# Side-chain swaps in an antibody Fv against an ester cyclase

The antibody covered a largely polar surface of an ester cyclase from Pseudomonadota, where loops bearing arginine, aspartate and glutamine side chains lay beside strands and parts of helices. All structures and binding outcomes described here were predicted by computer, not measured.

Target sequence: MSPNLADLYSDYIACLNAQDWENLGHFVHPDVVHNAKPLGLHGYRSMLEADYRAIPDLRFAIEFLVIDPPKLAARLAFNCTPVGEFLGLAVNGTRISFAENVFYAFEDGRIREVWSVIDKVAIEAQLRSA

Starting Fv: VH: QVQLVQSGAEVKKPGASVKVSCKASGYTFKASKMNWMRQAPGQGLEWMGWINPAAGYATYADKFQGRVTFTLDTSISTAYMELSRLRSDDTAVYYCARNYEIVEFNTYVIDIWGQGTLVTVSS VL: DVVMTQSPLSLPVTLGQPASISCRSSQSLLGVDGLNYLHWYLQKPGQSPQLLIYLASNRASGVPDRFSGSGSGTDFTLKISRVEAEDVGVYYCMQDIKLPNTFGQGTKLEIK

This is the structural model for those sequences.
């Protein structure tokens, strides 16, 4: 039997946290669309690499999942220290904590489409008050 | 057992460069950032920066920007710190140290340090 | 940069007596997540530093329960309930709420 979607997603998050870009294609469809942009696998990888360049201590933590195959929603938690421009915001080395709420549609066991919202207002507030 | 083993002591003249190695064992090298600190004789500790072994991107404290370079050889689980244009006040013990993931708090802490490498800069 | 100020800088203690070390930061170390990003290290003579306390109050693995950490915001304390001979060394607080990570000047604990 195929692994359930929760296990697949956990392996995907482990792949991201290991920055194992060579294996990203096991989890992400070649024609992936992210927030209506047809990034494809190369563009998806480039986006993630830029995120780690801006936030060297980036770590994806699953708070909870809601699963209705072929769809999955995740609330992801972050606690990290941006050093480069992030979300168009100037940074100053301050640790921030924030969430991402994200929906996925899977095709053939791989992420085909992503709808993501990051709480930029909360991030901006933390950067200003540091 | 997690272990960080550094290269041996060095004596350098002002203006030279030094490259210190730090070989990791007992954990997945790419899973943890590597920090570099130094300690001048009889003085406190100073953070120089860190490098993410998975990405190869380094962050340097402003004081060392332009003089220090962190590099990696992931095939032998080794991190390097190179400090150029040495001055007498660069005389210090240099340490590598890894970040340990504290899953329950969704953060990292520096837990294991190398044994230190004394670099002496004298004319 | 966040300035970390320790007191005292020298701490002579009689064996078996308590010891207390203060660490003050120039800005709050309290994150939005409610955690204090303050850690304590001990550097025994001739050794590299070792982690004692992380996130203000959590003992690292293998650290005896005579060590405790407390405090929040800008004021933190490390306590040793009964000093033993192996506790000799220099104690450092360190913050990682903001880059660059910074250490206190150190507190040298000695047996008098």
């Amino acid at each position: 039997m195929s692994p359930n979607l929760a296990d697949l997603y956990s392996d995907y998050i482990a792949c991201l946290n290991a920055q194992d870009w060579e294996n990203l294609g096991h989890f992400v469809h070649p024609d992936v669309v992210h927030n209506a942009k047809p990034l494809g696998l190369h563009g998806y990888r480039s986006m993630l690499e830029a995120d780690y360049r801006a936030i060297p201590d980036l770590r994806f933590a699953i708070e909870f999942l809601v699963i209705d195959p072929p769809k999955l929603a995740a609330r992801l938690a972050f606690n990290c220290t941006p050093v480069g421009e992030f979300l168009g915001l100037a940074v100053n080395g301050t640790r921030i904590s924030f969430a991402e709420n994200v929906f996925y549609a899977f095709e053939d066991g791989r992420i085909r489409e992503v709808w993501s919202v990051i709480d930029k207002v909360a991030i901006e507030a933390q950067l200003r008050s540091a | 057992q997690v272990q960080l083993v550094q290269s041996g002591a060095e004596v350098k003249k002002p203006g030279a460069s030094v490259k210190v190695s730090c070989k990791a064992s007992g954990y997945t090298f790419k899973a943890s950032k590597m920090n570099w600190m130094r300690q001048a004789p009889g003085q406190g500790l100073e953070w120089m920066g860190w490098i993410n072994p998975a990405a190869g991107y380094a962050t340097y404290a402003d004081k060392f920007q332009g003089r220090v370079t962190f590099t990696l050889d992931t095939s032998i689980s080794t991190a390097y710190m190179e400090l150029s244009r040495l001055r007498s006040d660069d005389t210090a013990v240099y340490y590598c140290a890894r970040n340990y993931e504290i899953v329950e708090f969704n953060t990292y802490v520096i837990d294991i340090w190398g044994q230190g490498t004394l670099v002496t800069v004298s004319s | 940069d966040v300035v970390m100020t320790q007191s005292p800088l020298s701490l002579p203690v009689t064996l078996g007596q308590p010891a207390s070390i203060s660490c003050r930061s120039s800005q709050s170390l309290l994150g939005v997540d409610g955690l204090n990003y303050l850690h304590w290290y001990l550097q025994k003579p001739g050794q590299s530093p070792q982690l004692l306390i992380y996130l203000a109050s959590n003992r690292a693995s293998g650290v005896p329960d005579r060590f405790s950490g407390s405090g929040s915001g800008t004021d933190f304390t490390l306590k040793i309930s009964r000093v033993e001979a192996e506790d000799v060394g220099v104690y450092y607080c360190m913050q990682d709420i903001k880059l660059p990570n910074t250490f206190g000047q150190g507190t040298k604990l000695e047996i008098k």

Residues are numbered sequentially along each chain, not by an antibody scheme. Each variant carried one swap and was compared with the current lead, initially the starting Fv.

## Light-chain Asp96Gly

The Asp96Gly swap in CDR-L3 was predicted to weaken binding. The aspartate had formed a salt bridge and a backbone hydrogen bond with target Arg95, and glycine kept only the latter. Light-chain Lys98 gained a hydrogen bond to target Thr94, but this apparently could not replace the charge pair. Aspartate was retained.

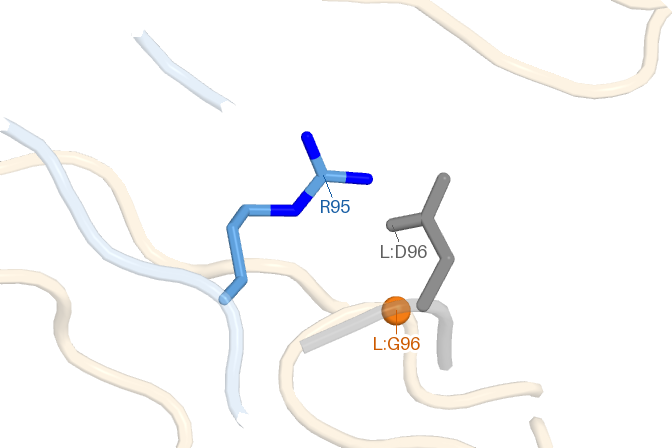
Light-chain Asp96Gly is shown beside target Arg95, with the old side chain gray, the new one orange and the target blue. Dashes in these pictures mark polar contacts in a single prediction; only those that persist from model to model count as bonds in the text.

## Light-chain Val32Ala

Predicted binding was stronger with Val32Ala in CDR-L1, and this variant became the current lead. Both side chains rested against Gln126 in a target helix, so the contacts did not explain the gain. The smaller alanine may have fitted there more easily than the branched valine.

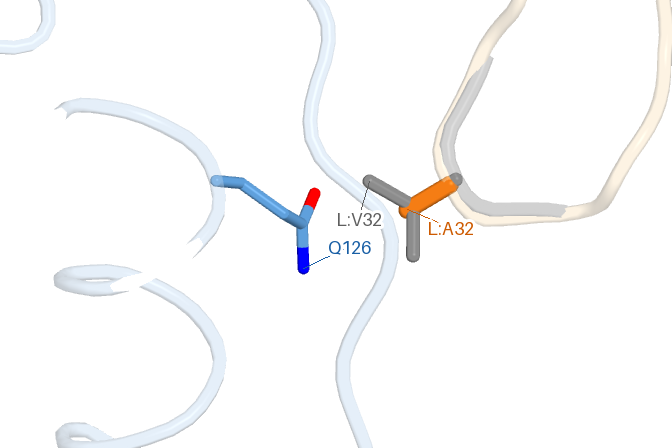
Light-chain Val32Ala is shown with target Gln126.

## Light-chain Lys98Asn

Lys98Asn in CDR-L3 gave a predicted loss and was set aside. Lysine had hydrogen-bonded to target Thr94 and the backbone of Asn92, whereas the shorter asparagine only grazed the target loop from Gly93 to Arg95. The lost bonds may have contributed, or asparagine itself may have suited the site poorly.

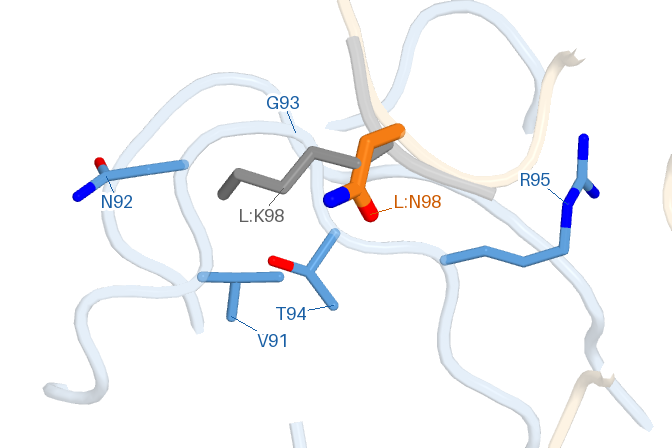
Light-chain Lys98Asn is shown along target residues Val91 to Arg95.

## Heavy-chain Tyr108Asn

The Tyr108Asn swap in CDR-H3 was predicted to destabilize the complex severely, and tyrosine stayed. It had lain against target Asp57 and Arg95 and hydrogen-bonded to both, linking two loops. Asparagine was probably too small to do the same, although the variant could not be placed reliably on the target, leaving its contacts unknown.

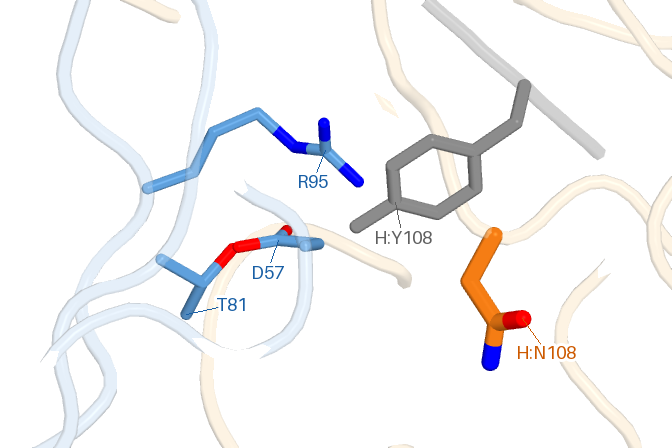
Heavy-chain Tyr108Asn is overlaid on the earlier design's pose, with target Asp57, Thr81 and Arg95.

## Heavy-chain Thr107Val

With Thr107Val in CDR-H3, predicted binding was weaker, and the current lead stood. Threonine had hydrogen-bonded to target Arg95. Valine, similar in shape but lacking the hydroxyl, merely brushed target Asn79, and heavy-chain Asn106 lost its backbone hydrogen bond to that residue. The hydroxyl therefore seemed to support a small polar network.

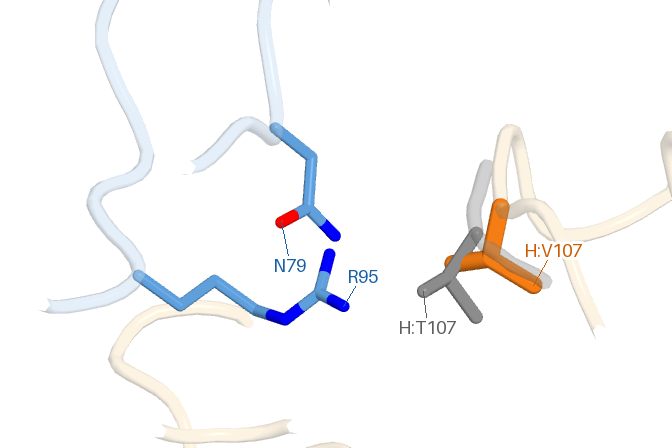
Heavy-chain Thr107Val is shown with target Asn79 and Arg95.

## Heavy-chain Ala55Asn

Ala55Asn in CDR-H2 was predicted to stabilize the complex and was carried forward. Alanine had scarcely reached target Gln19, while asparagine packed against it and formed a hydrogen bond, a natural pairing for two amides. Heavy-chain Asn52 lost its own bond to Gln19, so the benefit may have come from the added packing or a better-placed bond.

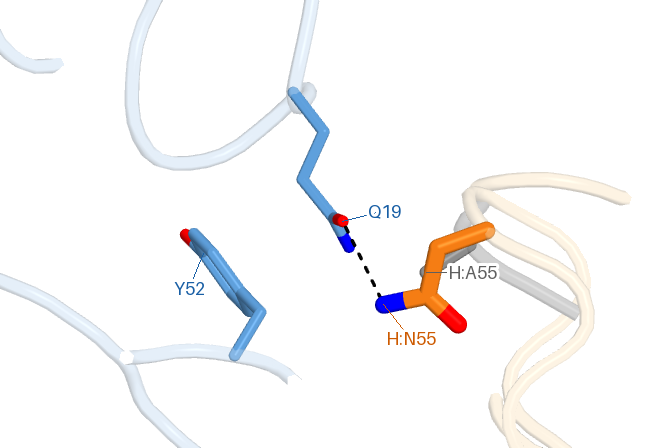
Heavy-chain Ala55Asn is shown with target Gln19 and Tyr52.

## Heavy-chain Thr107Asp

The Thr107Asp swap was predicted to weaken binding, so threonine remained. Aspartate replaced the hydrogen bond to target Arg95 with a salt bridge, but light-chain Asp33 lost its hydrogen bond to target Asn79. Since Arg95 already had a partner in light-chain Asp96, another negative charge may have added little while disturbing nearby bonds.

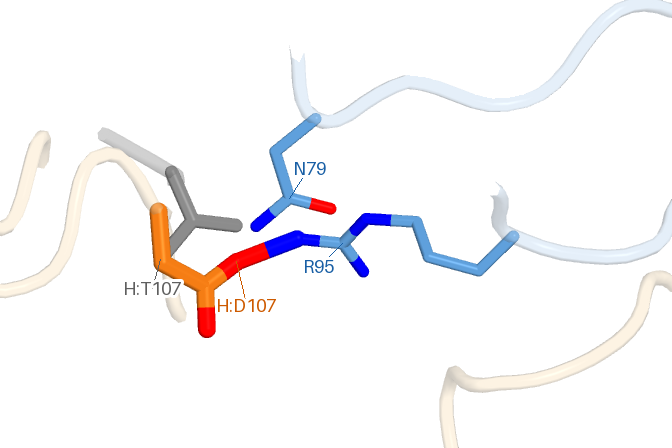
Heavy-chain Thr107Asp is shown with target Asn79 and Arg95.

## Heavy-chain Lys33Met

A predicted gain followed Lys33Met in CDR-H1, and the swap joined the current lead. Lysine had lain against target Asp57 without forming a salt bridge, whereas methionine packed against neighboring Pro56. An uncharged side chain plausibly suited the proline ring and avoided the cost of partly burying a charge.

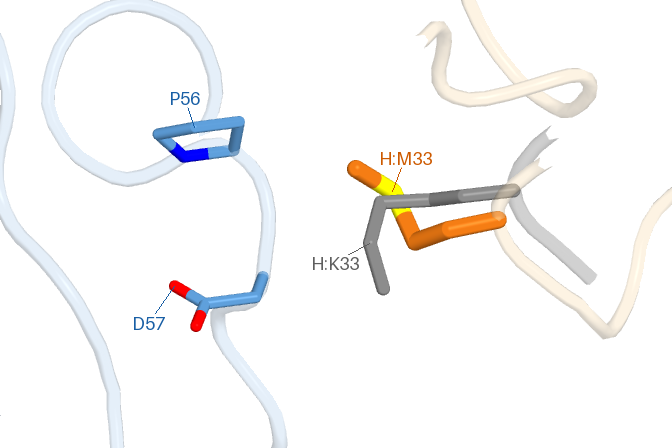
Heavy-chain Lys33Met is shown with target Pro56 and Asp57.

## Light-chain Lys98Ser

Lys98Ser left predicted binding about the same and was not adopted. In this lead, lysine only skimmed target Asn92, Gly93, Thr94 and Ala130, and serine skimmed the first three. Lysine's hydrogen bonds thus came and went between models, and the tolerance of serine suggested that shortness alone did not explain the earlier asparagine result.

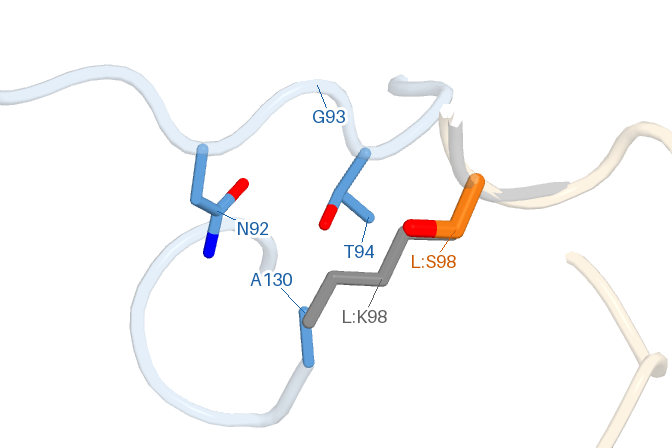
Light-chain Lys98Ser is shown with target Asn92, Gly93, Thr94 and Ala130.

## Light-chain Leu99Tyr

Predicted binding was far weaker with Leu99Tyr in CDR-L3, and leucine was kept. Tyrosine preserved the packing against target Thr81 and Gly93 and the backbone hydrogen bond to Gly93, and it also reached Val83. However, heavy-chain Tyr108 lost both its packing and its hydrogen bond with target Arg95. The larger ring seemed to gain one contact at the expense of more valuable ones.

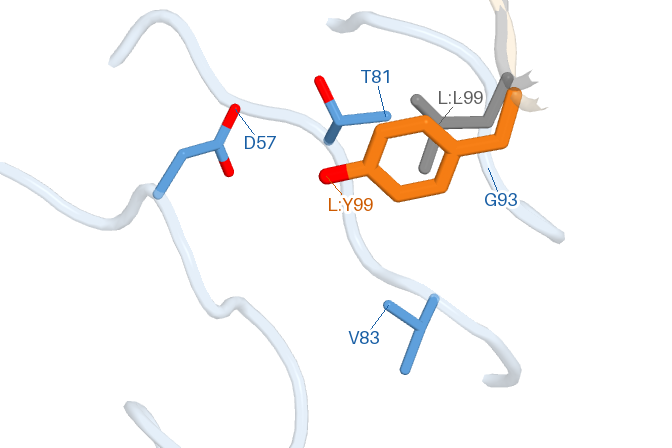
Light-chain Leu99Tyr is shown with target Asp57, Thr81, Val83 and Gly93.

## Light-chain Ile97Met

The Ile97Met swap in CDR-L3 made no appreciable difference to predicted binding, and isoleucine stayed. Both residues formed a backbone-to-backbone hydrogen bond with target Arg95. Such a bond needs no particular side chain, which probably explained the tolerance.

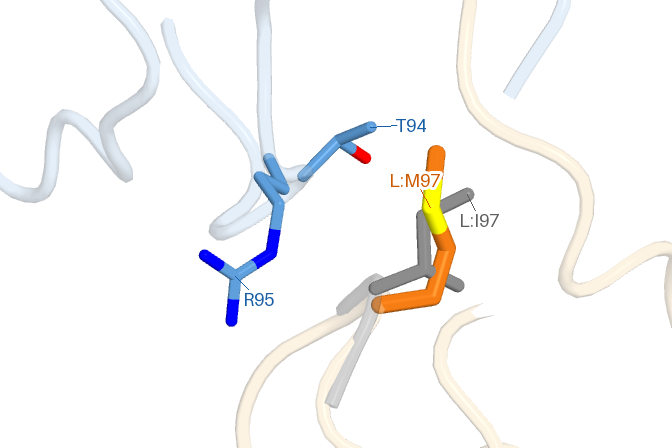
Light-chain Ile97Met is shown with target Thr94 and Arg95.

## Light-chain Tyr37Trp

Tyr37Trp in CDR-L1 was predicted to destabilize the complex and was dropped. Tyrosine had hydrogen-bonded to target Asn79 and packed against Arg95; tryptophan packed against both but lacked the bond. Heavy-chain Asn106 also lost its backbone bond to Asn79, and heavy-chain Tyr108 traded its contacts with target Asp57 for packing against Arg59. Both the missing hydroxyl and the added bulk may have mattered.

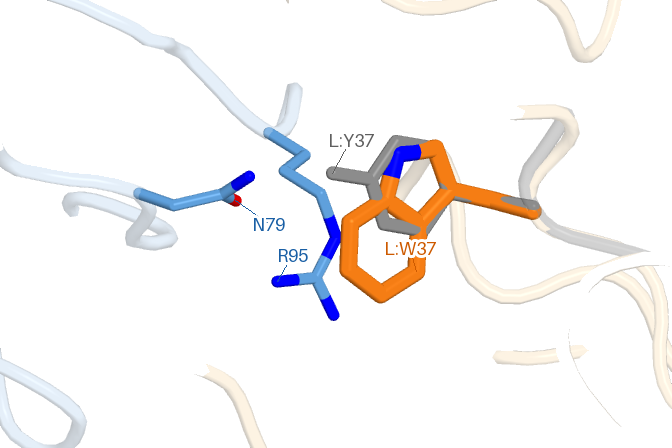
Light-chain Tyr37Trp is shown with target Asn79 and Arg95.

## Heavy-chain Glu101Ser

Predicted binding was essentially unchanged by Glu101Ser in CDR-H3, so the current lead kept glutamate. Glutamate had packed against target Arg59 and formed a salt bridge with it, while serine made only glancing contact. The charge pair's attraction may have been offset by the cost of shedding water.

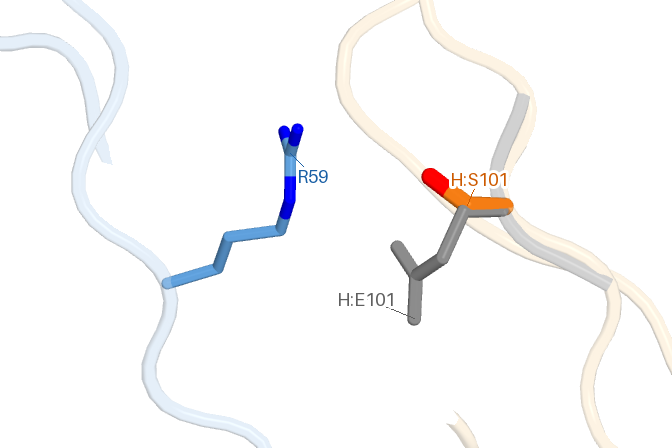
Heavy-chain Glu101Ser is shown with target Arg59.

## Light-chain Gly31Leu

Gly31Leu in CDR-L1 was predicted to strengthen binding, and the variant became the current lead. Glycine had made no consistent target contact, whereas leucine settled against target Arg95 and the strand residues Ile96 and Ser97. Light-chain Lys98 also regained its hydrogen bonds to target Thr94 and the Asn92 backbone. Leucine probably filled unused space and may have steadied the adjoining loop.

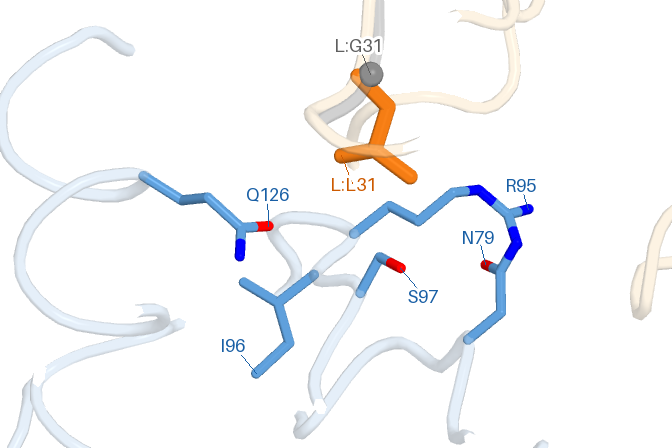
Light-chain Gly31Leu is shown with target Asn79, Arg95, Ile96, Ser97 and Gln126.

## Heavy-chain Lys33Met and Ala55Asn with light-chain Gly31Leu and Val32Ala

The best variant of the series combined these four swaps. Its predicted binding was far stronger than that of the starting Fv, and its interface was modelled with confidence.

Final Fv: VH: QVQLVQSGAEVKKPGASVKVSCKASGYTFKASMMNWMRQAPGQGLEWMGWINPANGYATYADKFQGRVTFTLDTSISTAYMELSRLRSDDTAVYYCARNYEIVEFNTYVIDIWGQGTLVTVSS VL: DVVMTQSPLSLPVTLGQPASISCRSSQSLLLADGLNYLHWYLQKPGQSPQLLIYLASNRASGVPDRFSGSGSGTDFTLKISRVEAEDVGVYYCMQDIKLPNTFGQGTKLEIK

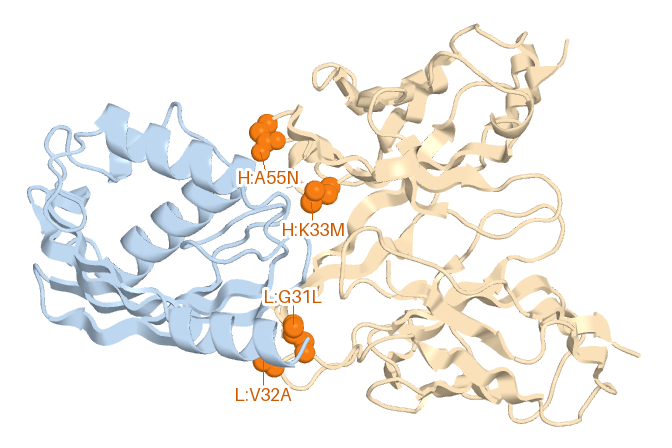
The whole final complex is shown with the target pale blue, the Fv pale orange and the side chains that differ from the start as orange spheres.

The predictions favored a binder that surrounded target Arg95 and the nearby Asp57 and Asn79. On the heavy chain, this meant tyrosine at 108 and threonine's small, neutral, hydroxyl-bearing side chain at 107. On the light chain, it meant an acid at 96, tyrosine at 37 and leucine at 99.

Around that core, they favored nonpolar side chains at light-chain 31 and heavy-chain 33, a small one at light-chain 32, and an amide at heavy-chain 55 facing target Gln19. Light-chain 97 tolerated methionine, and heavy-chain 101 and light-chain 98 tolerated serine, though asparagine at 98 was disfavored. Above all, the predictions argued against stripping the core of its polar groups or adding bulk or charge there, since even swaps that made a new contact could cost neighboring residues theirs.